How does a binder grip a surface where greasy side chains sit among amides, charges and exposed backbone? Covering the greasy parts is favorable, but every polar group pulled out of water needs a new partner. That is the problem this site on a reductase poses for a nanobody.

Target sequence: MISKYKKDYEKTVMGYLSYLPDFKNIKNLQEEMKLYTSDSNQFEVLIYQQDGNARGIVGIQEEKDFIIIRYLSLDPTMRDEKTKQLVMNDLKHLYTDKMITALPNWASLLNYLKENKTDE

Starting nanobody: QVQLQESGGGLVQAGGSLRLSCAASGFISGILVTGWYRQAPGKEREFVAAIYSSGLTVYADSVKGRFTISRDNAKNTVYLQMNSLKPEDTAVYYCAAATFLRGRVDEYWGQGTQVTVSS

Folding the sequences together gives this model.
């Protein structure tokens, strides 16, 4: 299950961001958190939950016709193909009216949408 | 296979400009997005800018308004015009592309080009 950011998740999001190379520096992490606590509508952090427990986050940039994946951070023990498939299914369900794409270094995640592309 | 070759790096004074080029060769018809990343010494690689086949452009906040990404389809080349350069922009700049072909997405990376901005 994937859901939009709420203040209750601030510490959880900071924890998952710290797994990402760009946010190992606390100043960079704090700057990233400002995107999610401002009134900006383009940048969202989404919480991935399994069995009621947070297991990771997905960073996105929302455009008129697109959702752009900016990063994925999962629990270290859950960085497998099955979990990535579940995350991408949930993301598509949340944004059914938009095309999902990604920054180049996250574009391999788009392979997990292939089950919906058998007619292509 | 797609091959990416960066060029246009060099030494420039703060406030100056450079244009980086990323020439794509090989099986290029499936390119979805081409972008630029950079890595300063002792730091992790970070996103700079990307351009999609649709023409959509995306920029990191730190470069927005100073850098412009563009494409020349006739040359199969993506450009990064870097204006108002700062010492903090000093890094190796990498070109990256993602392709969609036969239902498969693959990533390709260039070898990088050094940009040095002196104060």
């Amino acid at each position: 299950m994937i859901s939009k950011y709420k203040k209750d998740y601030e510490k959880t999001v900071m924890g998952y961001l710290s797994y990402l190379p760009d946010f190992k520096n606390i100043k960079n992490l704090q700057e990233e958190m400002k995107l999610y606590t401002s009134d900006s509508n383009q940048f969202e952090v989404l919480i991935y939950q399994q069995d009621g427990n947070a297991r990771g986050i997905v960073g996105i940039q929302e455009e008129k016709d697109f959702i752009i994946i900016r990063y994925l951070s999962l629990d270290p023990t859950m960085r497998d193909e099955k979990t990535k498939q579940l995350v991408m299914n949930d993301l598509k369900h949340l944004y059914t009216d938009k095309m999902i794409t990604a920054l180049p270094n996250w574009a391999s995640l788009l392979n997990y949408l292939k089950e919906n592309k058998t007619d292509e | 296979q797609v091959q990416l070759q960066e060029s246009g790096g060099g030494l420039v004074q703060a406030g100056g400009s450079l244009r980086l080029s990323c020439a794509a060769s090989g099986f290029i018809s499936g390119i979805l997005v081409t972008g630029w990343y950079r890595q300063a010494p002792g730091k992790e690689r970070e996103f700079v800018a990307a351009i999609y086949s649709s023409g959509l452009t995306v920029y990191a906040d730190s470069v927005k308004g100073r850098f412009t990404i563009s494409r020349d389809n006739a040359k199969n080349t993506v450009y990064l015009q870097m204006n108002s350069l700062k010492p903090e922009d000093t890094a190796v700049y990498y070109c990256a592309a993602a392709t969609f072909l036969r239902g498969r997405v693959d990533e390709y990376w260039g070898q990088g080009t050094q940009v040095t901005v002196s104060s």

The structures and binding effects here are a prediction model's plausible guesses, and none has been measured. Each mutant is built on and compared with the current lead, initially the starting nanobody. Replacements are always in the binder, whose three binding loops are called CDRs, and numbering is sequential rather than by an antibody scheme.

## V58D and V105Y

Q: V58 in CDR2 grazes target Q61, I68 and L103. V105 in CDR3 rests on target A107, and its backbone hydrogen-bonds to N111. What do V58D and V105Y do?

A: The mutant is predicted to bind far worse, with no reliable pose. A charge beside hydrophobic residues or an oversized ring could be responsible.

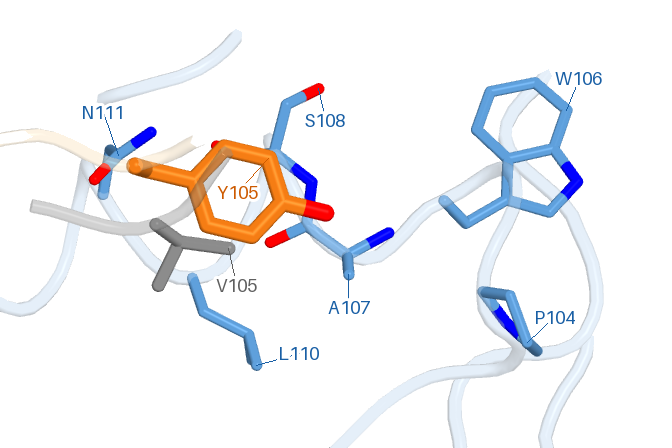
V105Y overlaid on the earlier pose, with the old side chain gray, the new one orange and target residues, including A107 and N111, blue. In every panel, a dashed line is a polar contact in that particular model; the text goes by what most predictions agree on, which may be fewer bonds.

## G103M and V105T

Q: The backbones of CDR3's G103 and V105 hydrogen-bond to target K114 and N111, respectively. How do G103M and V105T fare?

A: We expect a much weaker binder, and its placement is uncertain. The loop may need glycine's flexibility, valine's nonpolar surface, or both.

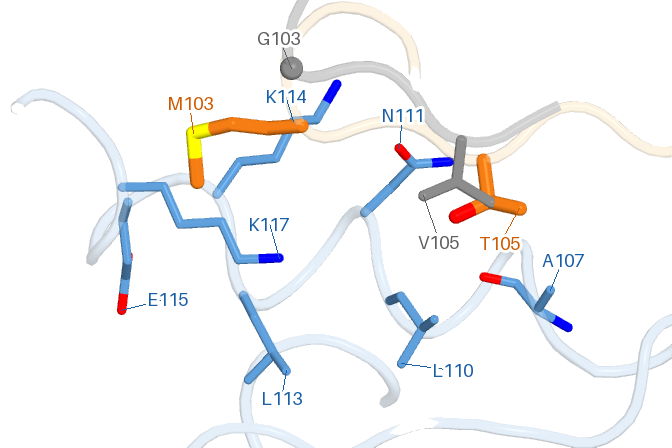
V105T and G103M on the earlier pose, near target A107, N111 and K114.

## A98M

Q: A98 in CDR3 lightly touches target P104 and A107. What happens when A98M lengthens it?

A: Predicted binding is far worse. No dependable pose emerges, but methionine probably needs more room than this spot offers.

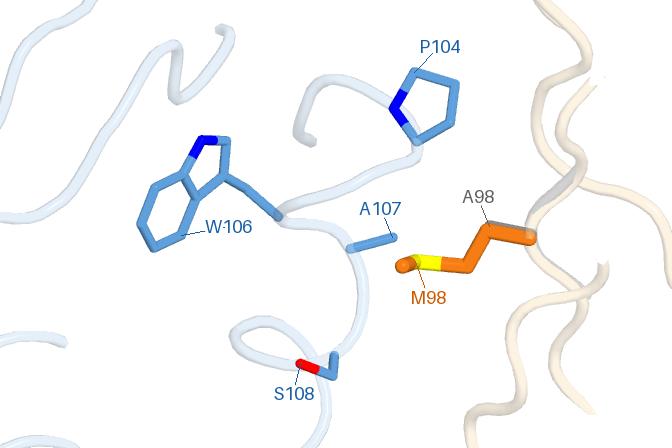
A98M on the earlier pose, beside target P104 and A107.

## Y52Q and F100W

Q: Y52 in CDR2 lies against target T101 and hydrogen-bonds to the A102 backbone, while CDR3's F100 has no consistent contact. What about Y52Q with F100W?

A: This pair is predicted to bind worse, without a clear pose. Losing the ring at 52 is a plausible cause, though the tryptophan may contribute.

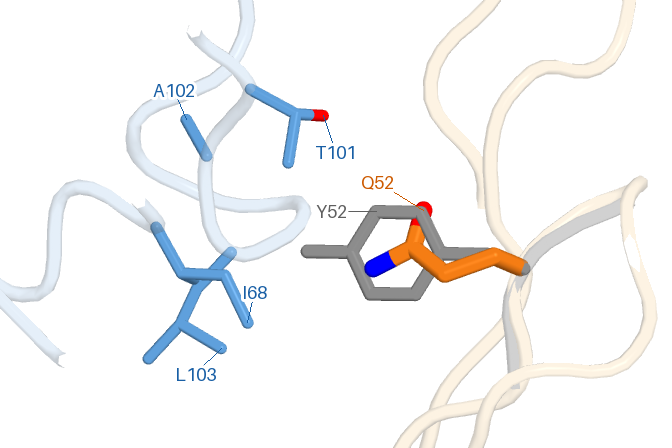
Y52Q on the earlier pose, near target T101 and A102.

## V58T

Q: V58 only brushes target Q61, I68 and L103. What follows when V58T swaps a methyl for a hydroxyl?

A: The mutant is predicted to bind better and becomes the current lead. T58 hydrogen-bonds to target Q61, probably because threonine supplies a polar partner while keeping valine's shape. The gain comes even though binder E107 loses its packing against target N105 and its hydrogen bond to the S108 backbone.

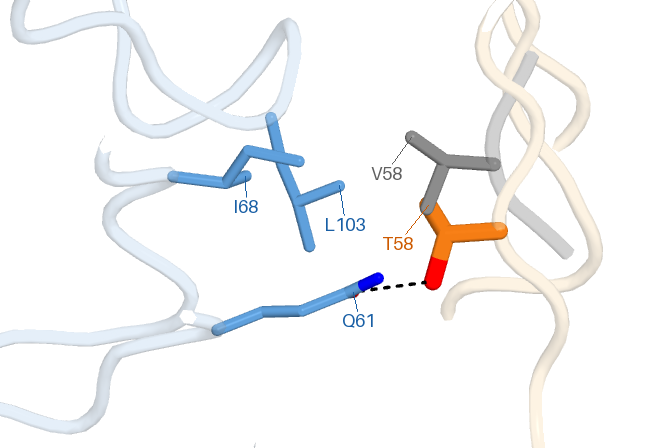
V58T with target Q61, I68 and L103.

## Y52G

Q: In the current lead, Y52 covers target I68, T101 and A102 and hydrogen-bonds to the backbone of A102 and L103. What does Y52G do?

A: It is expected to be a far weaker binder, with no settled pose. Removing the side chain presumably leaves that whole patch uncovered.

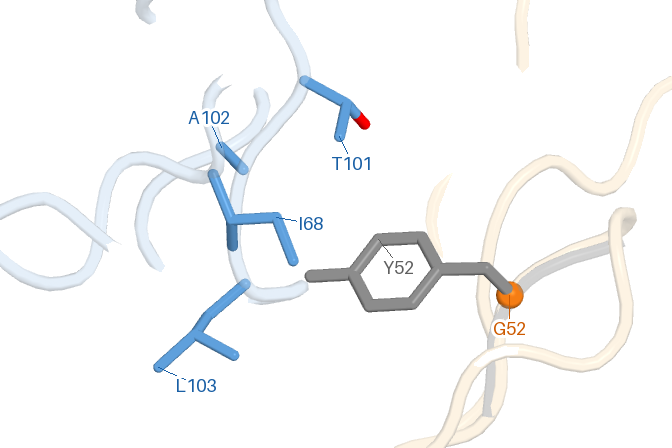
Y52G on the earlier pose, facing target I68, T101 and A102.

## Y52F and A98V

Q: Y52 hydrogen-bonds to the target backbone, and A98 skims target P104 and A107. How does Y52F combine with A98V?

A: The combination is predicted to bind much worse. The pose shifts, with F52 against target I68, T101 and L103, and V98 against target P104 and A107. Valine's bulk may displace the binder, but this mutant cannot separate that from the loss of tyrosine's hydroxyl.

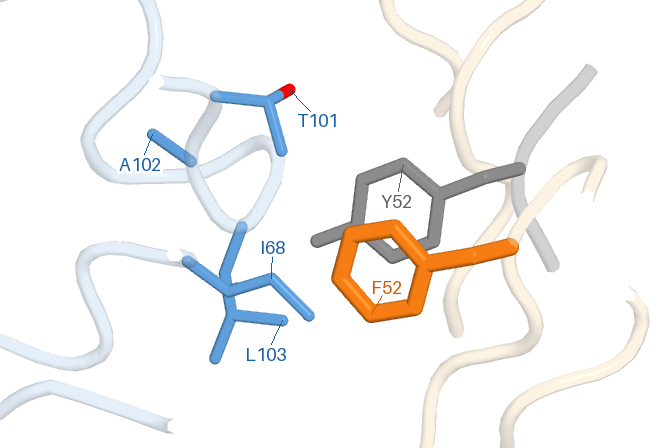
Y52F among target I68, T101, A102 and L103.

## L32G

Q: L32 in CDR1 makes glancing contact with target L110. Does L32G matter?

A: Yes, predicted binding is far weaker and the pose unresolved. So slight a contact hardly explains this; leucine may instead support the loop's shape.

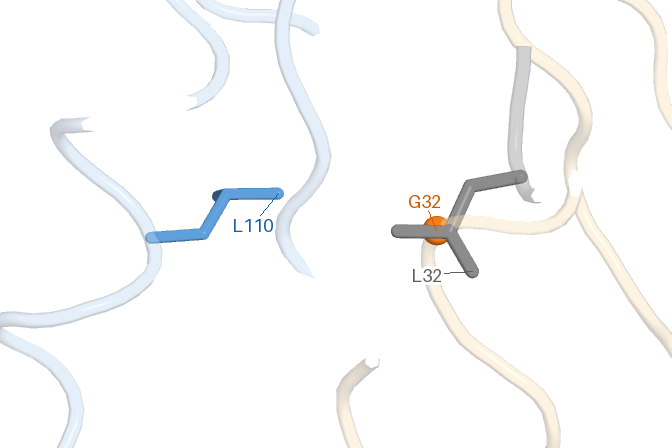
L32G beside target L110.

## V33T

Q: V33 in CDR1 sits against target P104. What comes of the similarly shaped replacement V33T?

A: The mutant is expected to bind far worse and cannot be placed reliably. Proline's ring offers no hydrogen-bonding partner, so a hydroxyl here probably gives up water for nothing.

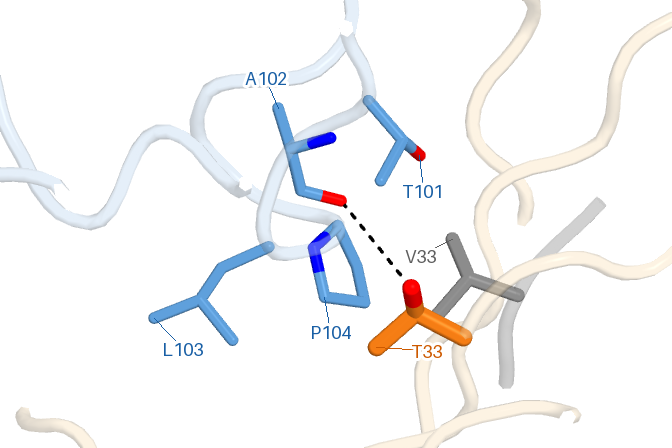
V33T near target L103 and P104.

## Y52H

Q: Y52 spans target I68, T101 and A102. How does the smaller, more polar ring of Y52H compare?

A: It is predicted to bind worse. In a different pose, H52 hydrogen-bonds to target T101 and contacts T101 and L110. These apparently do not make up for tyrosine's interactions.

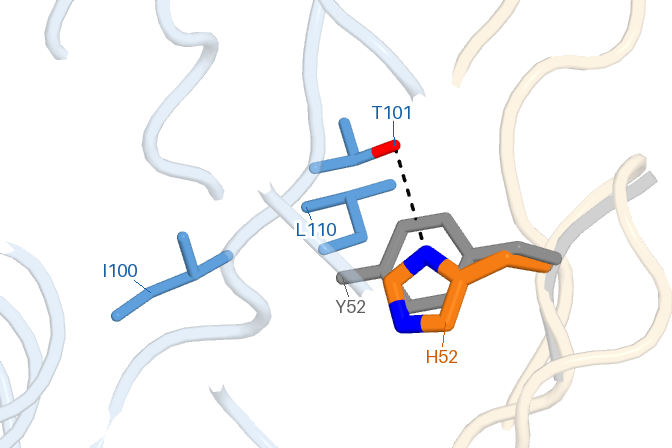
Y52H near target T101 and L110, with the old binder overlaid on the new pose.

## T58E and G103S

Q: T58 hydrogen-bonds to target Q61, and binder G103 now just grazes target N111. What do T58E and G103S bring?

A: A much weaker binder is expected, with no trustworthy pose. Glutamate may be too long or too charged, or serine may restrict the loop.

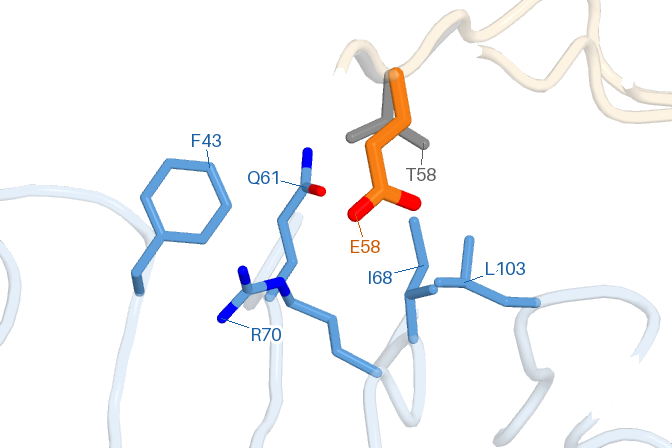
T58E on the earlier pose, near target Q61, I68 and R70.

## G103L and V105I

Q: G103 brushes target N111, while V105 contacts target A107 and N111. What if G103L and V105I add hydrophobic bulk?

A: Binding is predicted to be far worse, and the pose is uncertain. Either larger side chain could crowd CDR3 against the target helix.

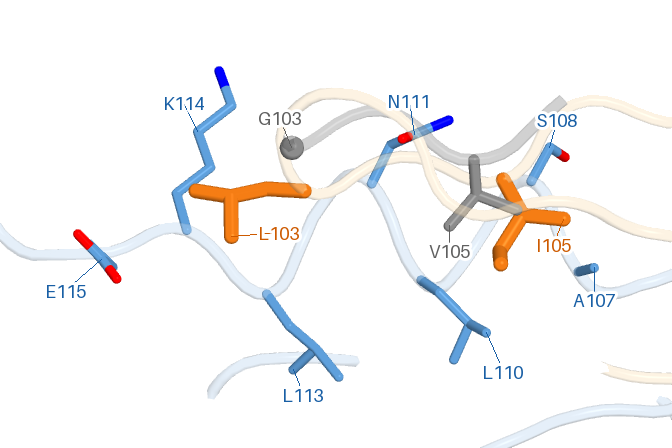
V105I and G103L on the earlier pose, near target A107, N111 and K114.

## G103Y

Q: G103 has only that light contact with target N111. What does G103Y do alone?

A: This mutant is predicted to bind much worse, again without a clear pose. The loop may need a backbone shape that glycine adopts easily, or lack room for a ring.

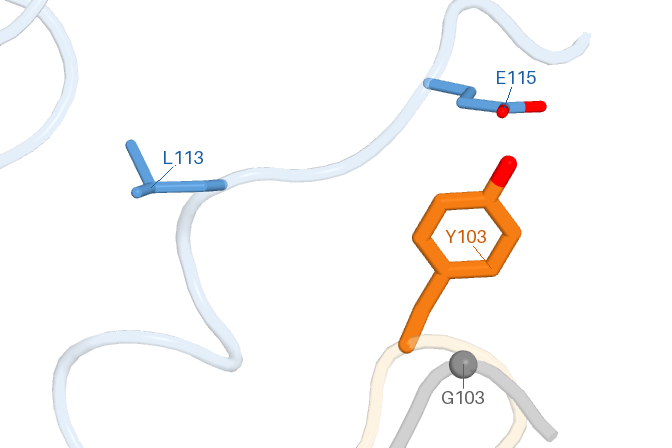
G103Y on the earlier pose, beside target L113 and E115.

## A96D and A98F

Q: CDR3's A96 and A98 both skim target P104, and A98 also reaches target A107. How do A96D and A98F fare?

A: We expect a far weaker binder, with no reliable placement. A buried charge and a crowded ring are both plausible causes.

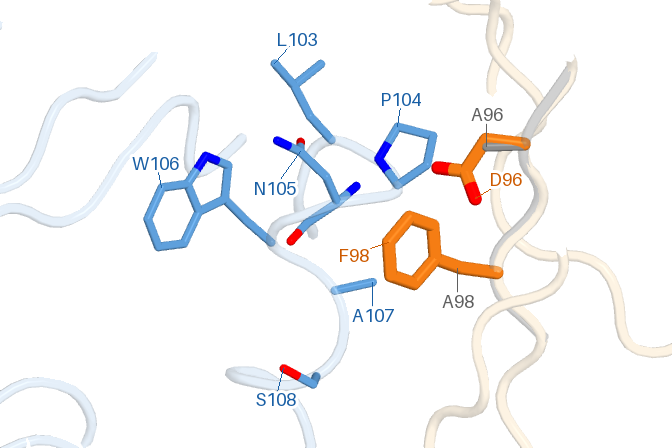
A98F and A96D on the earlier pose, around target P104, N105 and A107.

## Y52H and A97E

Q: Y52 lies across target I68, T101 and A102, while CDR3's A97 just reaches target P104. What about Y52H with A97E?

A: The pair is predicted to bind far worse, leaving the pose undefined. The drop exceeds that of Y52H alone, suggesting that glutamate adds its own penalty, perhaps by disturbing the base of CDR3.

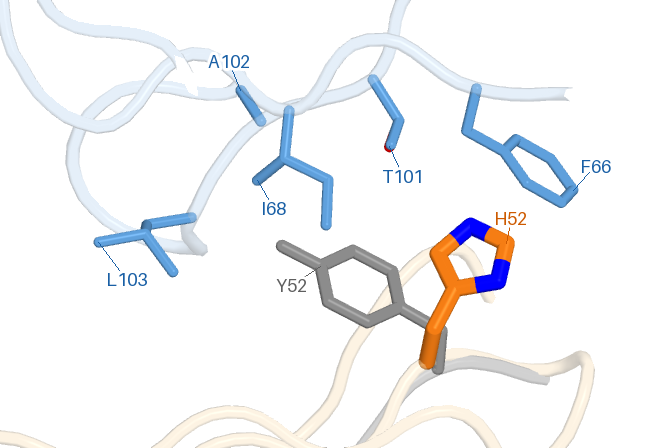
Y52H on the earlier pose, near target I68, T101 and A102.

## G30S and Y52F

Q: G30 in CDR1 has no lasting target contact, while Y52 both covers its patch and hydrogen-bonds to the target backbone. What do G30S and Y52F do?

A: The mutant is predicted to bind far better and becomes the current lead. F52 keeps the packing against target I68, T101 and A102 without the hydrogen bonds, and S30 makes no regular contact.

The contacts alone don't explain the gain. Phenylalanine may be easier to bury, or serine may steady CDR1, and neither was tested alone. The result does cast suspicion on A98V in the earlier Y52F pairing.

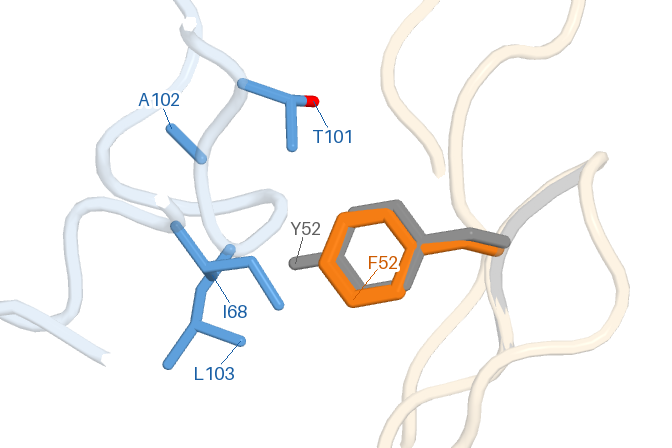
Y52F with target I68, T101, A102 and L103.

## What this target wants

The best design overall carries G30S, Y52F and V58T, and is expected to be a far stronger binder than the start.

Final sequence: QVQLQESGGGLVQAGGSLRLSCAASGFISSILVTGWYRQAPGKEREFVAAIFSSGLTTYADSVKGRFTISRDNAKNTVYLQMNSLKPEDTAVYYCAAATFLRGRVDEYWGQGTQVTVSS

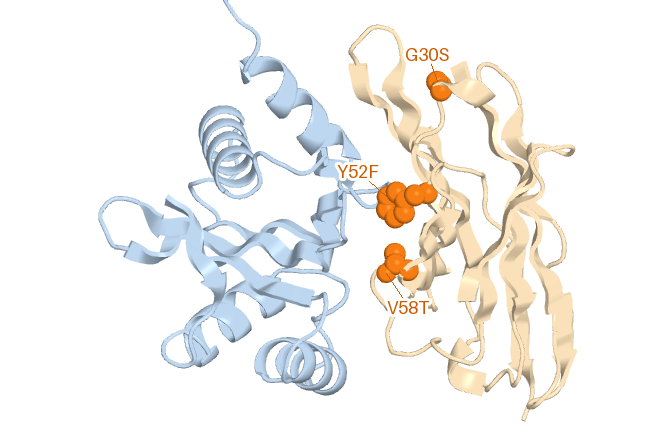
The final complex, with the target pale blue, the binder pale orange and the side chains changed by G30S, Y52F and V58T as orange spheres.

Its confidently modelled interface centers on target residues T101 to N105. Binder V33 and Y37 meet target P104, Y37 hydrogen-bonds to target N105, and binder F47 covers target L103 while bonding through its backbone to target D22. Y37 and F47 are framework residues, as are E44, against target P21, and D61, whose charge may repel nearby target E32. None of these four was varied.

In CDR2, the predictions favor a six-membered aromatic ring at 52, best as phenylalanine alongside S30, and a small hydrogen-bonding threonine at 58 facing target Q61. Binder L56 adds packing against target E63 and I68. Elsewhere they favor keeping nonpolar L32 and V33, small A98 and flexible G103. Binder V105, against target A107 and N111, also looks worth keeping, though it was only changed in pairs.

The predictions argue against extra bulk at binder positions 98 and 103, polarity at 33 and, less certainly, acidic side chains at 58, 96 and 97. On this target, a light contact does not necessarily mean there is room to grow.